The target, profilin from Sauria: MSGWAPYVETLLADGTCQDAAIVGYRDTPAVWAAAPGKTFANITAAEVSALVGKERGPLLVNGLTLGGLRCSVIRDSLLVEGEHSMDLRTKSAAGAPTFNITATITNKTIVLVMGKEGVHGGCVNKKCYEMANHLRRSQY

The starting design, a 66-residue minibinder: DFFEEMLAIAGDDPEALAAYRRMRRNFADFMGEDFDFDPEQIRRIQRQYLRVFREIVREMRRRRRQ

Backbone model:
């Protein structure tokens, strides 16, 4: 568990993202590391199961939650071989800002990254994708 | 034109139209100036939305017949 904190720190280091997490999705889903006091730290096992669930259509229509935060799905290739990624955007009430999120999946983990206000989805995606590739090379 | 295809799939079915309106809102919210998707990426996303919508409507109708 504590061995995963450096990966979260690396994802947040350049200041473009406000939240990041490494999540285990096999057997008993759980957050392995997340930014302290942020949204992803509150992700539940049920939310992880929904995220990796085989029924993808309802996610695209109804969205999902991460740490209780409602999200819309922009593009879903999380379970697509060779792609392994998904782009989301947070929902907000009454004109509050929204943020871009990317999820990537590896053999053992999901990497989640949330951009700060105004951070382009492509930037968030690239950061998440590169970390996932790093983990895959390390057999995760 | 893409939305016209979804509407044609939905027909007059109230449940399918509700799903269409939700997916249309989601698509419109994300395809604005905040995302820099090139035309090919946009076409791939549209194809995914159409494929998913067809399957959802097909399943809605199957459940009602069974």
């Amino acid at each position: 568990m504590s061995g995963w904190a450096p990966y979260v720190e690396t994802l947040l280091a350049d200041g473009t993202c406000q939240d990041a997490a490494i999540v285990g999705y096999r057997d008993t889903p759980a957050v392995w590391a997340a930014a302290p006091g942020k949204t992803f730290a509150n992700i539940t096992a049920a939310e992880v199961s929904a995220l990796v669930g085989k029924e993808r259509g309802p996610l695209l229509v109804n969205g999902l939650t991460l740490g209780g935060l409602r999200c819309s799905v922009i593009r879903d290739s999380l379970l697509v071989e060779g792609e392994h990624s998904m782009d989301l955007r947070t929902k907000s009430a009454a004109g509050a800002p929204t943020f871009n999120i990317t999820a990537t999946i590896t053999n053992k983990t999901i990497v989640l990254v949330m951009g700060k206000e105004g951070v382009h989805g492509g930037c968030v995606n690239k950061k998440c994708y590169e970390m996932a590739n790093h983990l895959r090379r390390s057999q995760y | 034109d893409f939305f016209e295809e979804m509407l044609a799939i939905a027909g007059d079915d109230p449940e399918a139209l509700a799903a269409y309106r939700r997916m249309r809102r989601n698509f419109a919210d994300f395809m604005g100036e905040d995302f820099d998707f090139d035309p090919e990426q946009i076409r791939r996303i549209q194809r995914q939305y159409l494929r998913v919508f067809r399957e959802i409507v097909r399943e809605m109708r199957r459940r009602r017949r069974q």

The site ran from a helical patch on profilin (Gly57, Leu60, Val61, Asn62), across strands where Ile74 lay among Arg75, Asp76, Asp87, Arg89 and Asn100, to His120 and Gly121 at the start of another helix. The binder covered it with its second and third helices and the loop between them. Every residue mentioned here from 57 upward is profilin's, and every lower one is the binder's. All structures and binding effects were computed, so however plausible, they remain unmeasured predictions.

The first candidate was D34A/F35G/V52T. In the binder's loop, Asp34 had formed a salt bridge with Arg89, and Phe35 had rested against Ile74, Arg89, Asn100 and Gly121. Val52, in the third helix, had touched Gly57 and Leu60. The modelled interaction got weaker, and the starting design remained the current lead. No reliable pose emerged. Losing a charge and a ring while loosening the loop may have been too much at once.

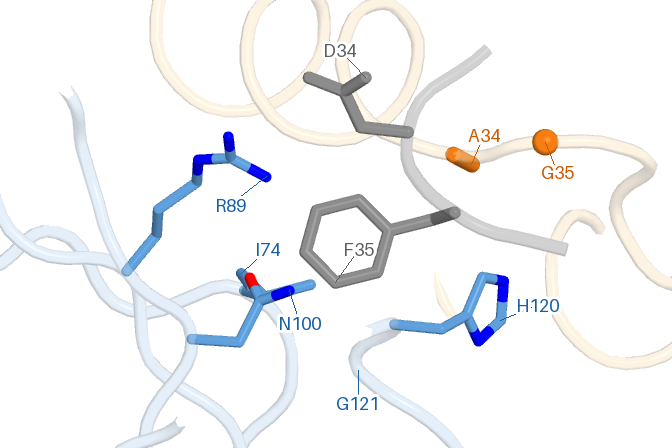
D34A/F35G laid onto the earlier pose near profilin's Ile74, Arg89 and Asn100, with old side chains gray, new ones orange and target residues blue. Each close-up shows one of several predicted models, with close polar atoms joined by dashes; the text goes by what most predictions agree on, which may be fewer bonds.

In A19T/F37Y, the binder's Ala19 had only grazed Val61 from the second helix, while Phe37 in the loop had leaned on Ile74. This pair strengthened the predicted interaction and became the current lead. Thr19 settled against Val61, and Tyr37 lay along Arg75, hydrogen bonding to it and to Asp87, although Phe30 lost some packing. A ring tipped with a hydroxyl seemed suited to that charged surface, but either replacement could have supplied the gain.

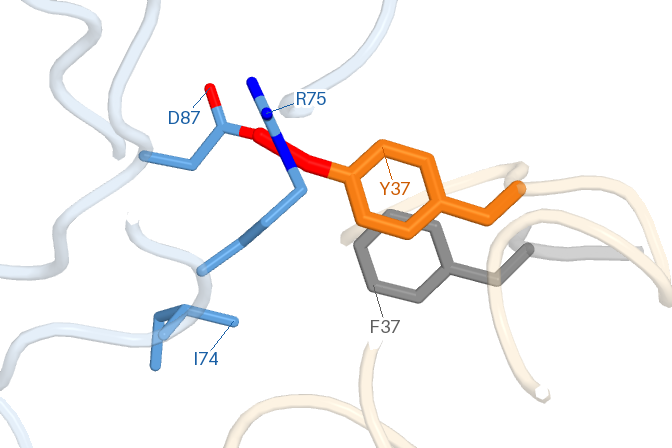
F37Y beside profilin's Ile74, Arg75 and Asp87.

Next came R22T/D29N/Y49V. The binder's Arg22 had touched Val61 and hydrogen bonded to Asn62, Asp29 had made a backbone hydrogen bond to Arg89, and Tyr49 had covered Leu60 while bonding to the Ile74 backbone. The modelled interaction became much weaker. The binder could not be placed with confidence. Valine was perhaps too short to stand in for Tyr49, though its effect was not separated from the others.

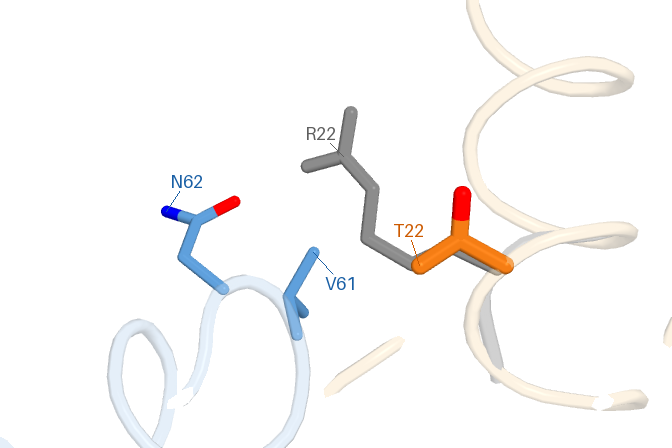
R22T next to profilin's Val61 and Asn62.

R22F/F30P/D34L replaced that same arginine, along with Phe30, which sat on Ile74, and Asp34, whose backbone now bonded to that of Gly121. Predicted binding weakened. Phe22 kept the Val61 contact without the Asn62 bond, and Leu34 reached Arg89 and retained the backbone bond, but Pro30 made no lasting contact. Proline probably cost both the ring's packing and some regularity in the second helix.

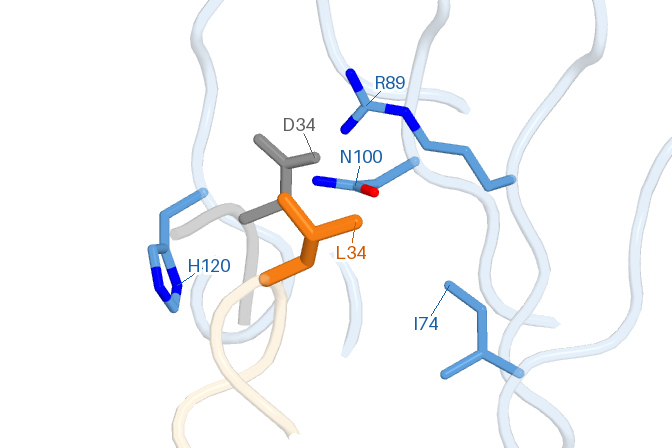
D34L among profilin's Ile74, Arg89, Asn100 and His120.

M23A/D34A shortened the binder's Met23, which lay against Val61, and Asp34, with its main-chain link to Gly121. The result was a much weaker modelled interaction, with no dependable pose. Methionine may have provided hydrophobic cover that alanine could not, although the loop replacement could also have contributed.

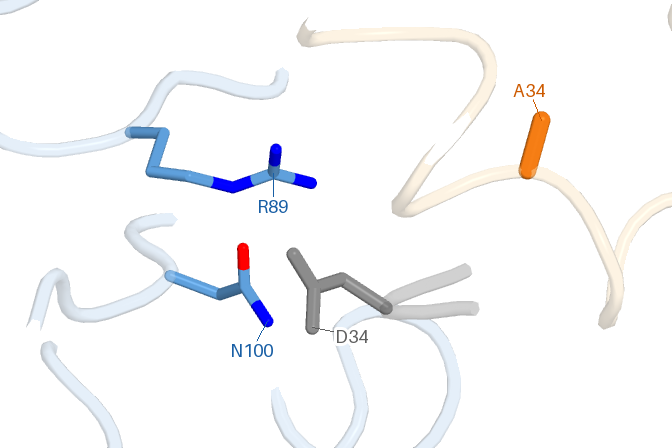
D34A laid onto the earlier pose, near profilin's Arg89 and Asn100.

With R22N/E33S, the residues replaced were Arg22, the partner of Val61 and Asn62, and Glu33, which only brushed His120. The predicted interaction was essentially unchanged, and the current lead stayed. Asn22 hardly reached profilin, while the Ser33 backbone bonded to Asn100 and Gly121. Either the arginine's contacts mattered little or the new loop bonds made up for them.

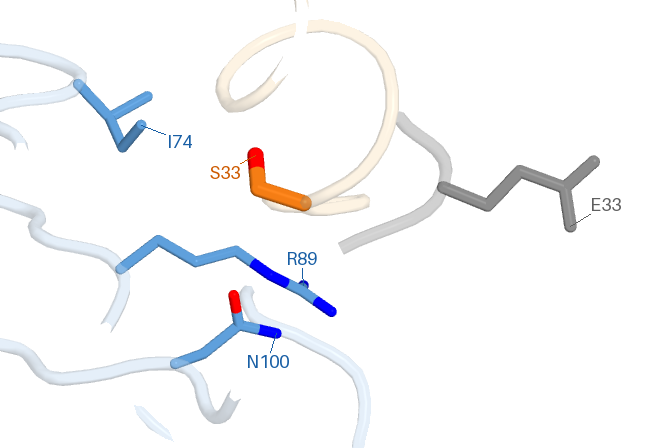
E33S near profilin's Ile74, Arg89 and Asn100, with the old binder laid onto the new pose.

N26D/Y37L changed two of the binder's hydrogen-bonding residues. Asn26 had bonded to the backbone of Leu60 and Val61, and Tyr37 to Arg75 and Asp87. The modelled interaction weakened sharply. The binder took a different pose, with Asp26 against Ile74 and Leu37 making no steady contact. Aspartate cannot donate a hydrogen bond to a backbone carbonyl, and leucine has no hydroxyl, so the pair may have released two parts of the interface together.

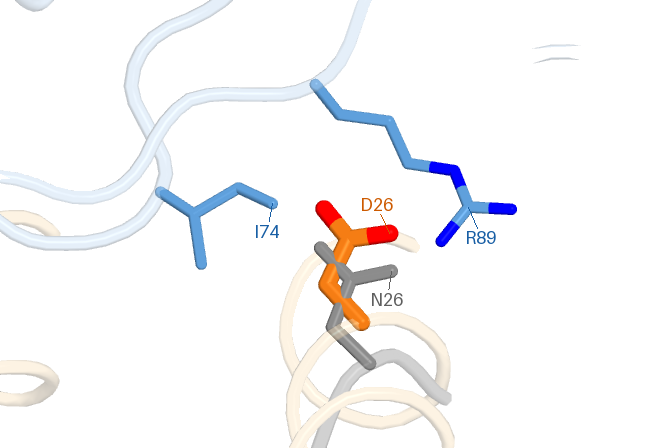
N26D near profilin's Ile74 and Arg89, with the old binder laid onto the new pose.

The candidate F35D/Y37F exchanged Phe35, then touching Ile74, Asp87, Asn100 and Gly121, and removed the hydroxyl from Tyr37, the partner of Arg75 and Asp87. Computed binding held about level, and neither replacement was kept. Asp35 bonded to the Gly121 backbone, Phe37 made only glancing contacts, and Glu33 found profilin's Thr98. New polar bonds apparently could offset lost packing in this loop.

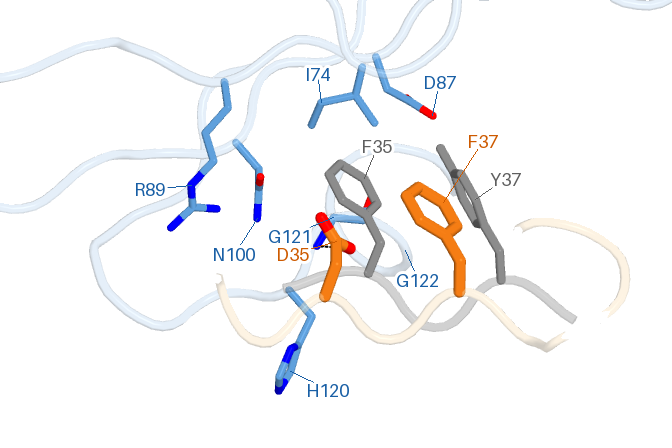
F35D/Y37F with profilin's Ile74, Asp87, Asn100 and Gly121.

In the third helix, Y49F/V52M altered Tyr49, on Leu60 and the Ile74 backbone, and Val52, on Gly57 and Leu60. There was little change in the modelled interaction, so the current lead stood. The pose shifted, putting Phe49 against Ile74 and Arg75 and stretching Met52 from Leu60 to the same strand. The extra packing may have compensated for the missing hydroxyl.

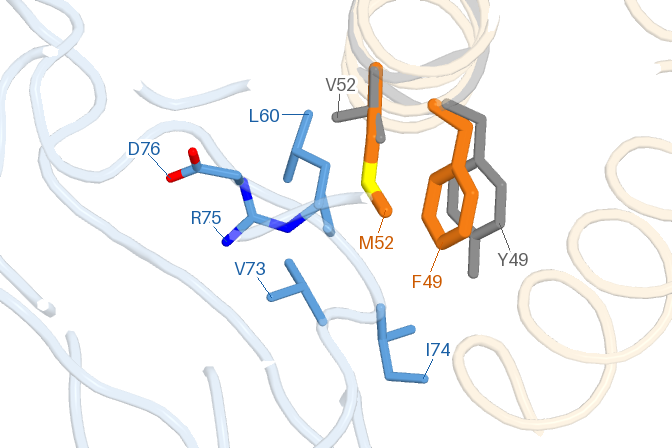
Y49F/V52M near profilin's Leu60, Val73, Ile74 and Arg75, with the old binder laid onto the new pose.

F30Y/D36T/I56V involved the binder's Phe30 on Ile74, Asp36 at the fringe of Gly122, and Ile56 on Val61. Predicted binding came out much the same, and the candidate was set aside. Tyr30 still covered Ile74, suggesting that either ring could serve. Thr36 had no stable partner and Val56 scarcely reached Val61. Elsewhere, a new salt bridge from Arg44 to Glu83 may have balanced hydrogen bonds lost by Arg22 and Tyr37.

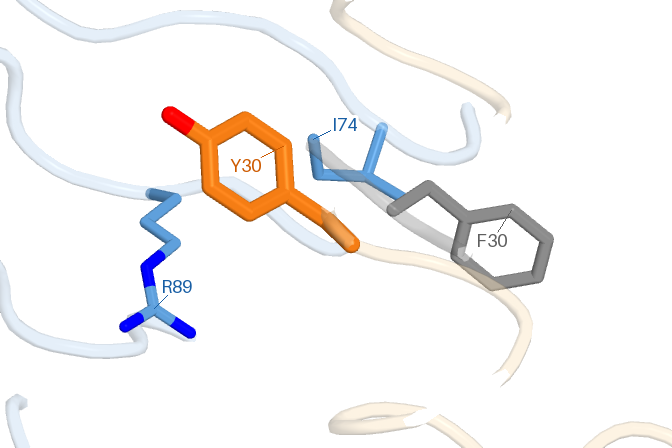
F30Y beside profilin's Ile74 and Arg89.

V52A/I56V trimmed two third-helix residues, Val52 against Gly57 and Leu60, and Ile56 against Val61. The modelled interaction grew stronger, and both replacements joined A19T/F37Y in the current lead. Ala52 kept the same partners and Val56 touched Pro58 as well as Val61. Tyr37 gained contact with Ile74 and Tyr49 a bond to the Val73 backbone, while Thr19 left Val61 and Asn26 and Tyr37 each lost a bond. Smaller side chains perhaps let the helix seat more comfortably. I56V had brought no net gain in other company, which hinted at Ala52 or the combination.

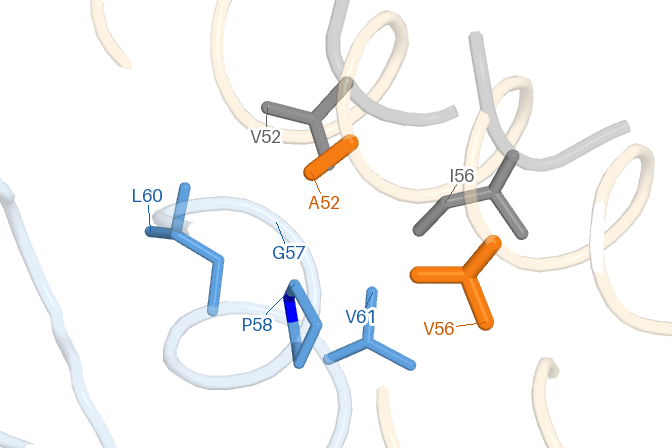
V52A/I56V facing profilin's Gly57, Pro58, Leu60 and Val61.

Then came M23F/D34Q/F35Y. The binder's Met23 had touched Val61, Asp34 had bonded to Gly121 through its backbone, and Phe35 had nestled among Ile74, Asp87, Asn100, Gly121 and Asn125. This gave a weaker predicted interaction. Phe23 still met Val61, but Gln34 lost the backbone bond and Tyr35 lost Asn125. A less snug loop was one possible cause, and the stiffer, bulkier residue at 23 another.

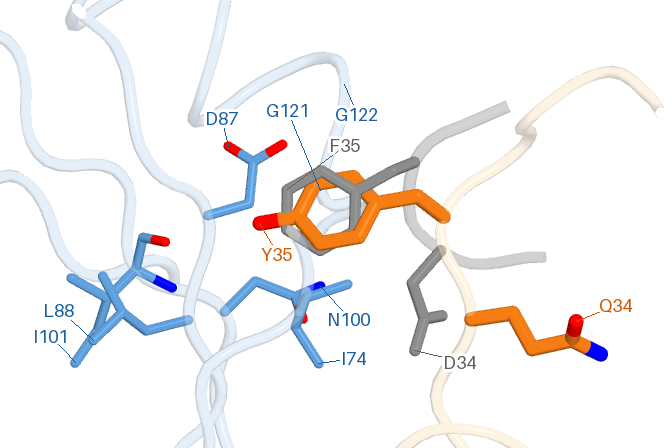
D34Q/F35Y among profilin's Ile74, Asp87, Asn100 and Gly121.

D34E/F35N started from those same loop contacts and left Met23 alone. The modelled interaction was neither clearly stronger nor weaker, and the current lead was retained. Glu34 only skimmed Arg89 and His120, Asn35 had no persistent contact, and Tyr37 slipped off Arg75. The contacts did not explain why so much loss cost so little.

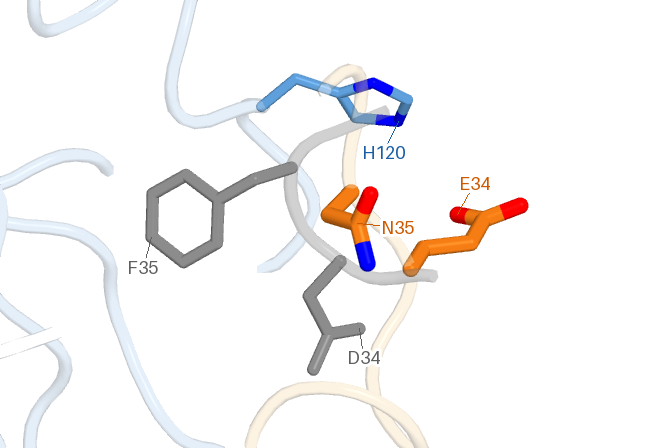
D34E/F35N near profilin's His120, with the old binder laid onto the new pose.

D34P/F53P put prolines in place of Asp34, backbone-bonded to Gly121, and Phe53, which had only marginal contact with Val61. Predicted binding was far weaker, and no trustworthy pose was found. Proline lacks an amide hydrogen and restricts the main chain, so it probably distorted the loop, the third helix or both.

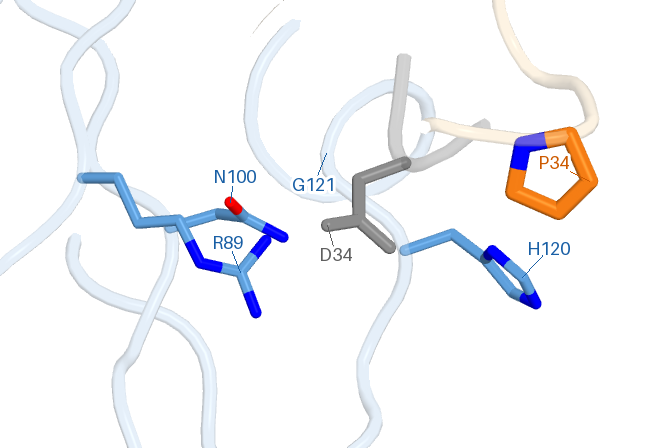
D34P laid onto the earlier pose, near profilin's Arg89, Asn100, His120 and Gly121.

In E4D/D29L/D36E, neither Glu4 in the first helix nor Asp36 in the loop had a steady partner, and Asp29 in the second helix just reached Arg89. The modelled interaction strengthened, and all three were carried into the current lead. Leu29 lay against Ile74 and Arg89, while Asp4 and Glu36 stayed out of contact. Met23 gained Leu60, Phe30 gained Arg75 and Glu33 bonded to Asn100, though Tyr37 left Ile74 and Tyr49 lost its Val73 bond. Leucine seemed the likeliest contributor, since it can cover both an isoleucine and an arginine's aliphatic stem, but it was not tested alone.

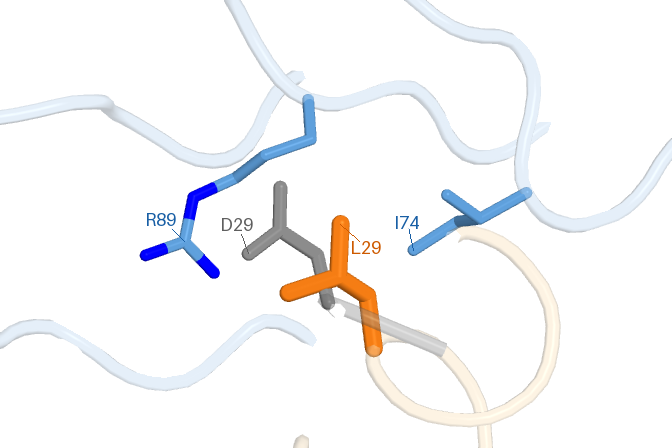
D29L against profilin's Ile74 and Arg89.

E33F/R47E followed. By now the binder's Glu33 formed a salt bridge with Arg89 and hydrogen bonds with Asn100 and the backbone of Gly121 and Gly122, whereas Arg47 had no regular contact. The predicted interaction became far weaker. Phe33 merely rested on Arg89, Glu47 remained unengaged, and Met23, Phe30 and Phe35 each lost some packing. Loss of the glutamate's polar network was the probable cause.

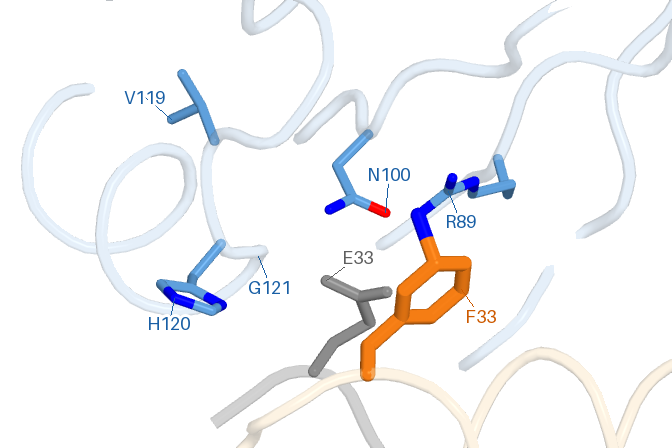
E33F with profilin's Arg89, Asn100, His120 and Gly121.

M23A/E33F combined the same replacement of that glutamate with a shortening of Met23, which had covered Leu60 and Val61. Again the modelled interaction weakened greatly. Phe33 touched only Arg89, Ala23 had no stable contact, and Leu29 and Tyr49 lost packing. Each replacement had now appeared in two heavy losses, which cast suspicion on both without isolating either.

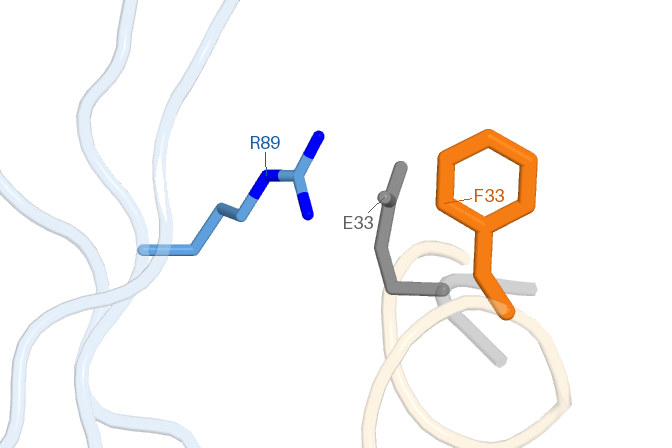
E33F beside profilin's Arg89, with the old binder laid onto the new pose.

The best design overall carried E4D/A19T/D29L/D36E/F37Y/V52A/I56V. Its interface was confidently modelled, and its predicted interaction was far stronger than that of the starting design.

Its sequence: DFFDEMLAIAGDDPEALATYRRMRRNFALFMGEDFEYDPEQIRRIQRQYLRAFREVVREMRRRRRQ

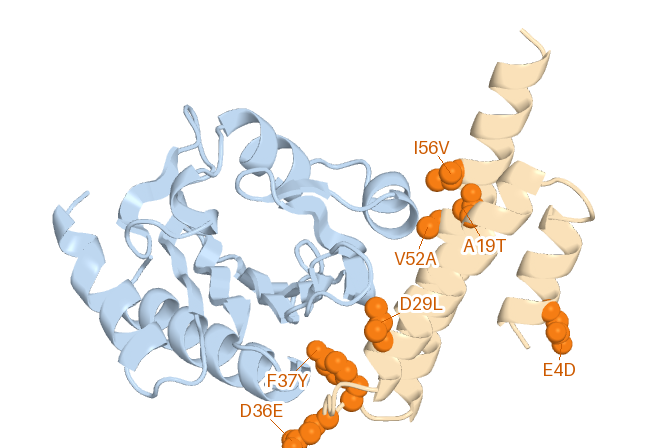
The final complex, with profilin pale blue, the binder pale orange and side chains that differ from the start as orange spheres.

The predictions favored a binder that covered two hydrophobic spots on profilin. Around Leu60 and Val61, that meant a flexible methionine at binder position 23, an aromatic ring at 49 and small nonpolar residues at 52 and 56. Around Ile74, it meant leucine at 29 and an aromatic ring at 30. Polar partners bordered these spots: Glu33 met Arg89, Asn100 and the backbone at Gly121 and Gly122, Tyr37 met Arg75 and Asn125, and Arg22, Arg44 and Gln48 reached Asn62, Glu83 and Asp76, respectively.

Since replacements always came in groups, these preferences were inferences, and some were loose. Asparagine at 22, small polar residues at 35 and phenylalanine at 37 were all tolerated, as was serine at 33 before the glutamate's network formed. The predictions argued against proline in the contacting helices or loop, a bulky ring at 33, alanine at 23, valine at 49, and removing the hydrogen-bond donors at 26 and 37 together. They also leaned toward an acidic residue at 34, where glutamate was the only replacement to appear in a candidate that held its ground.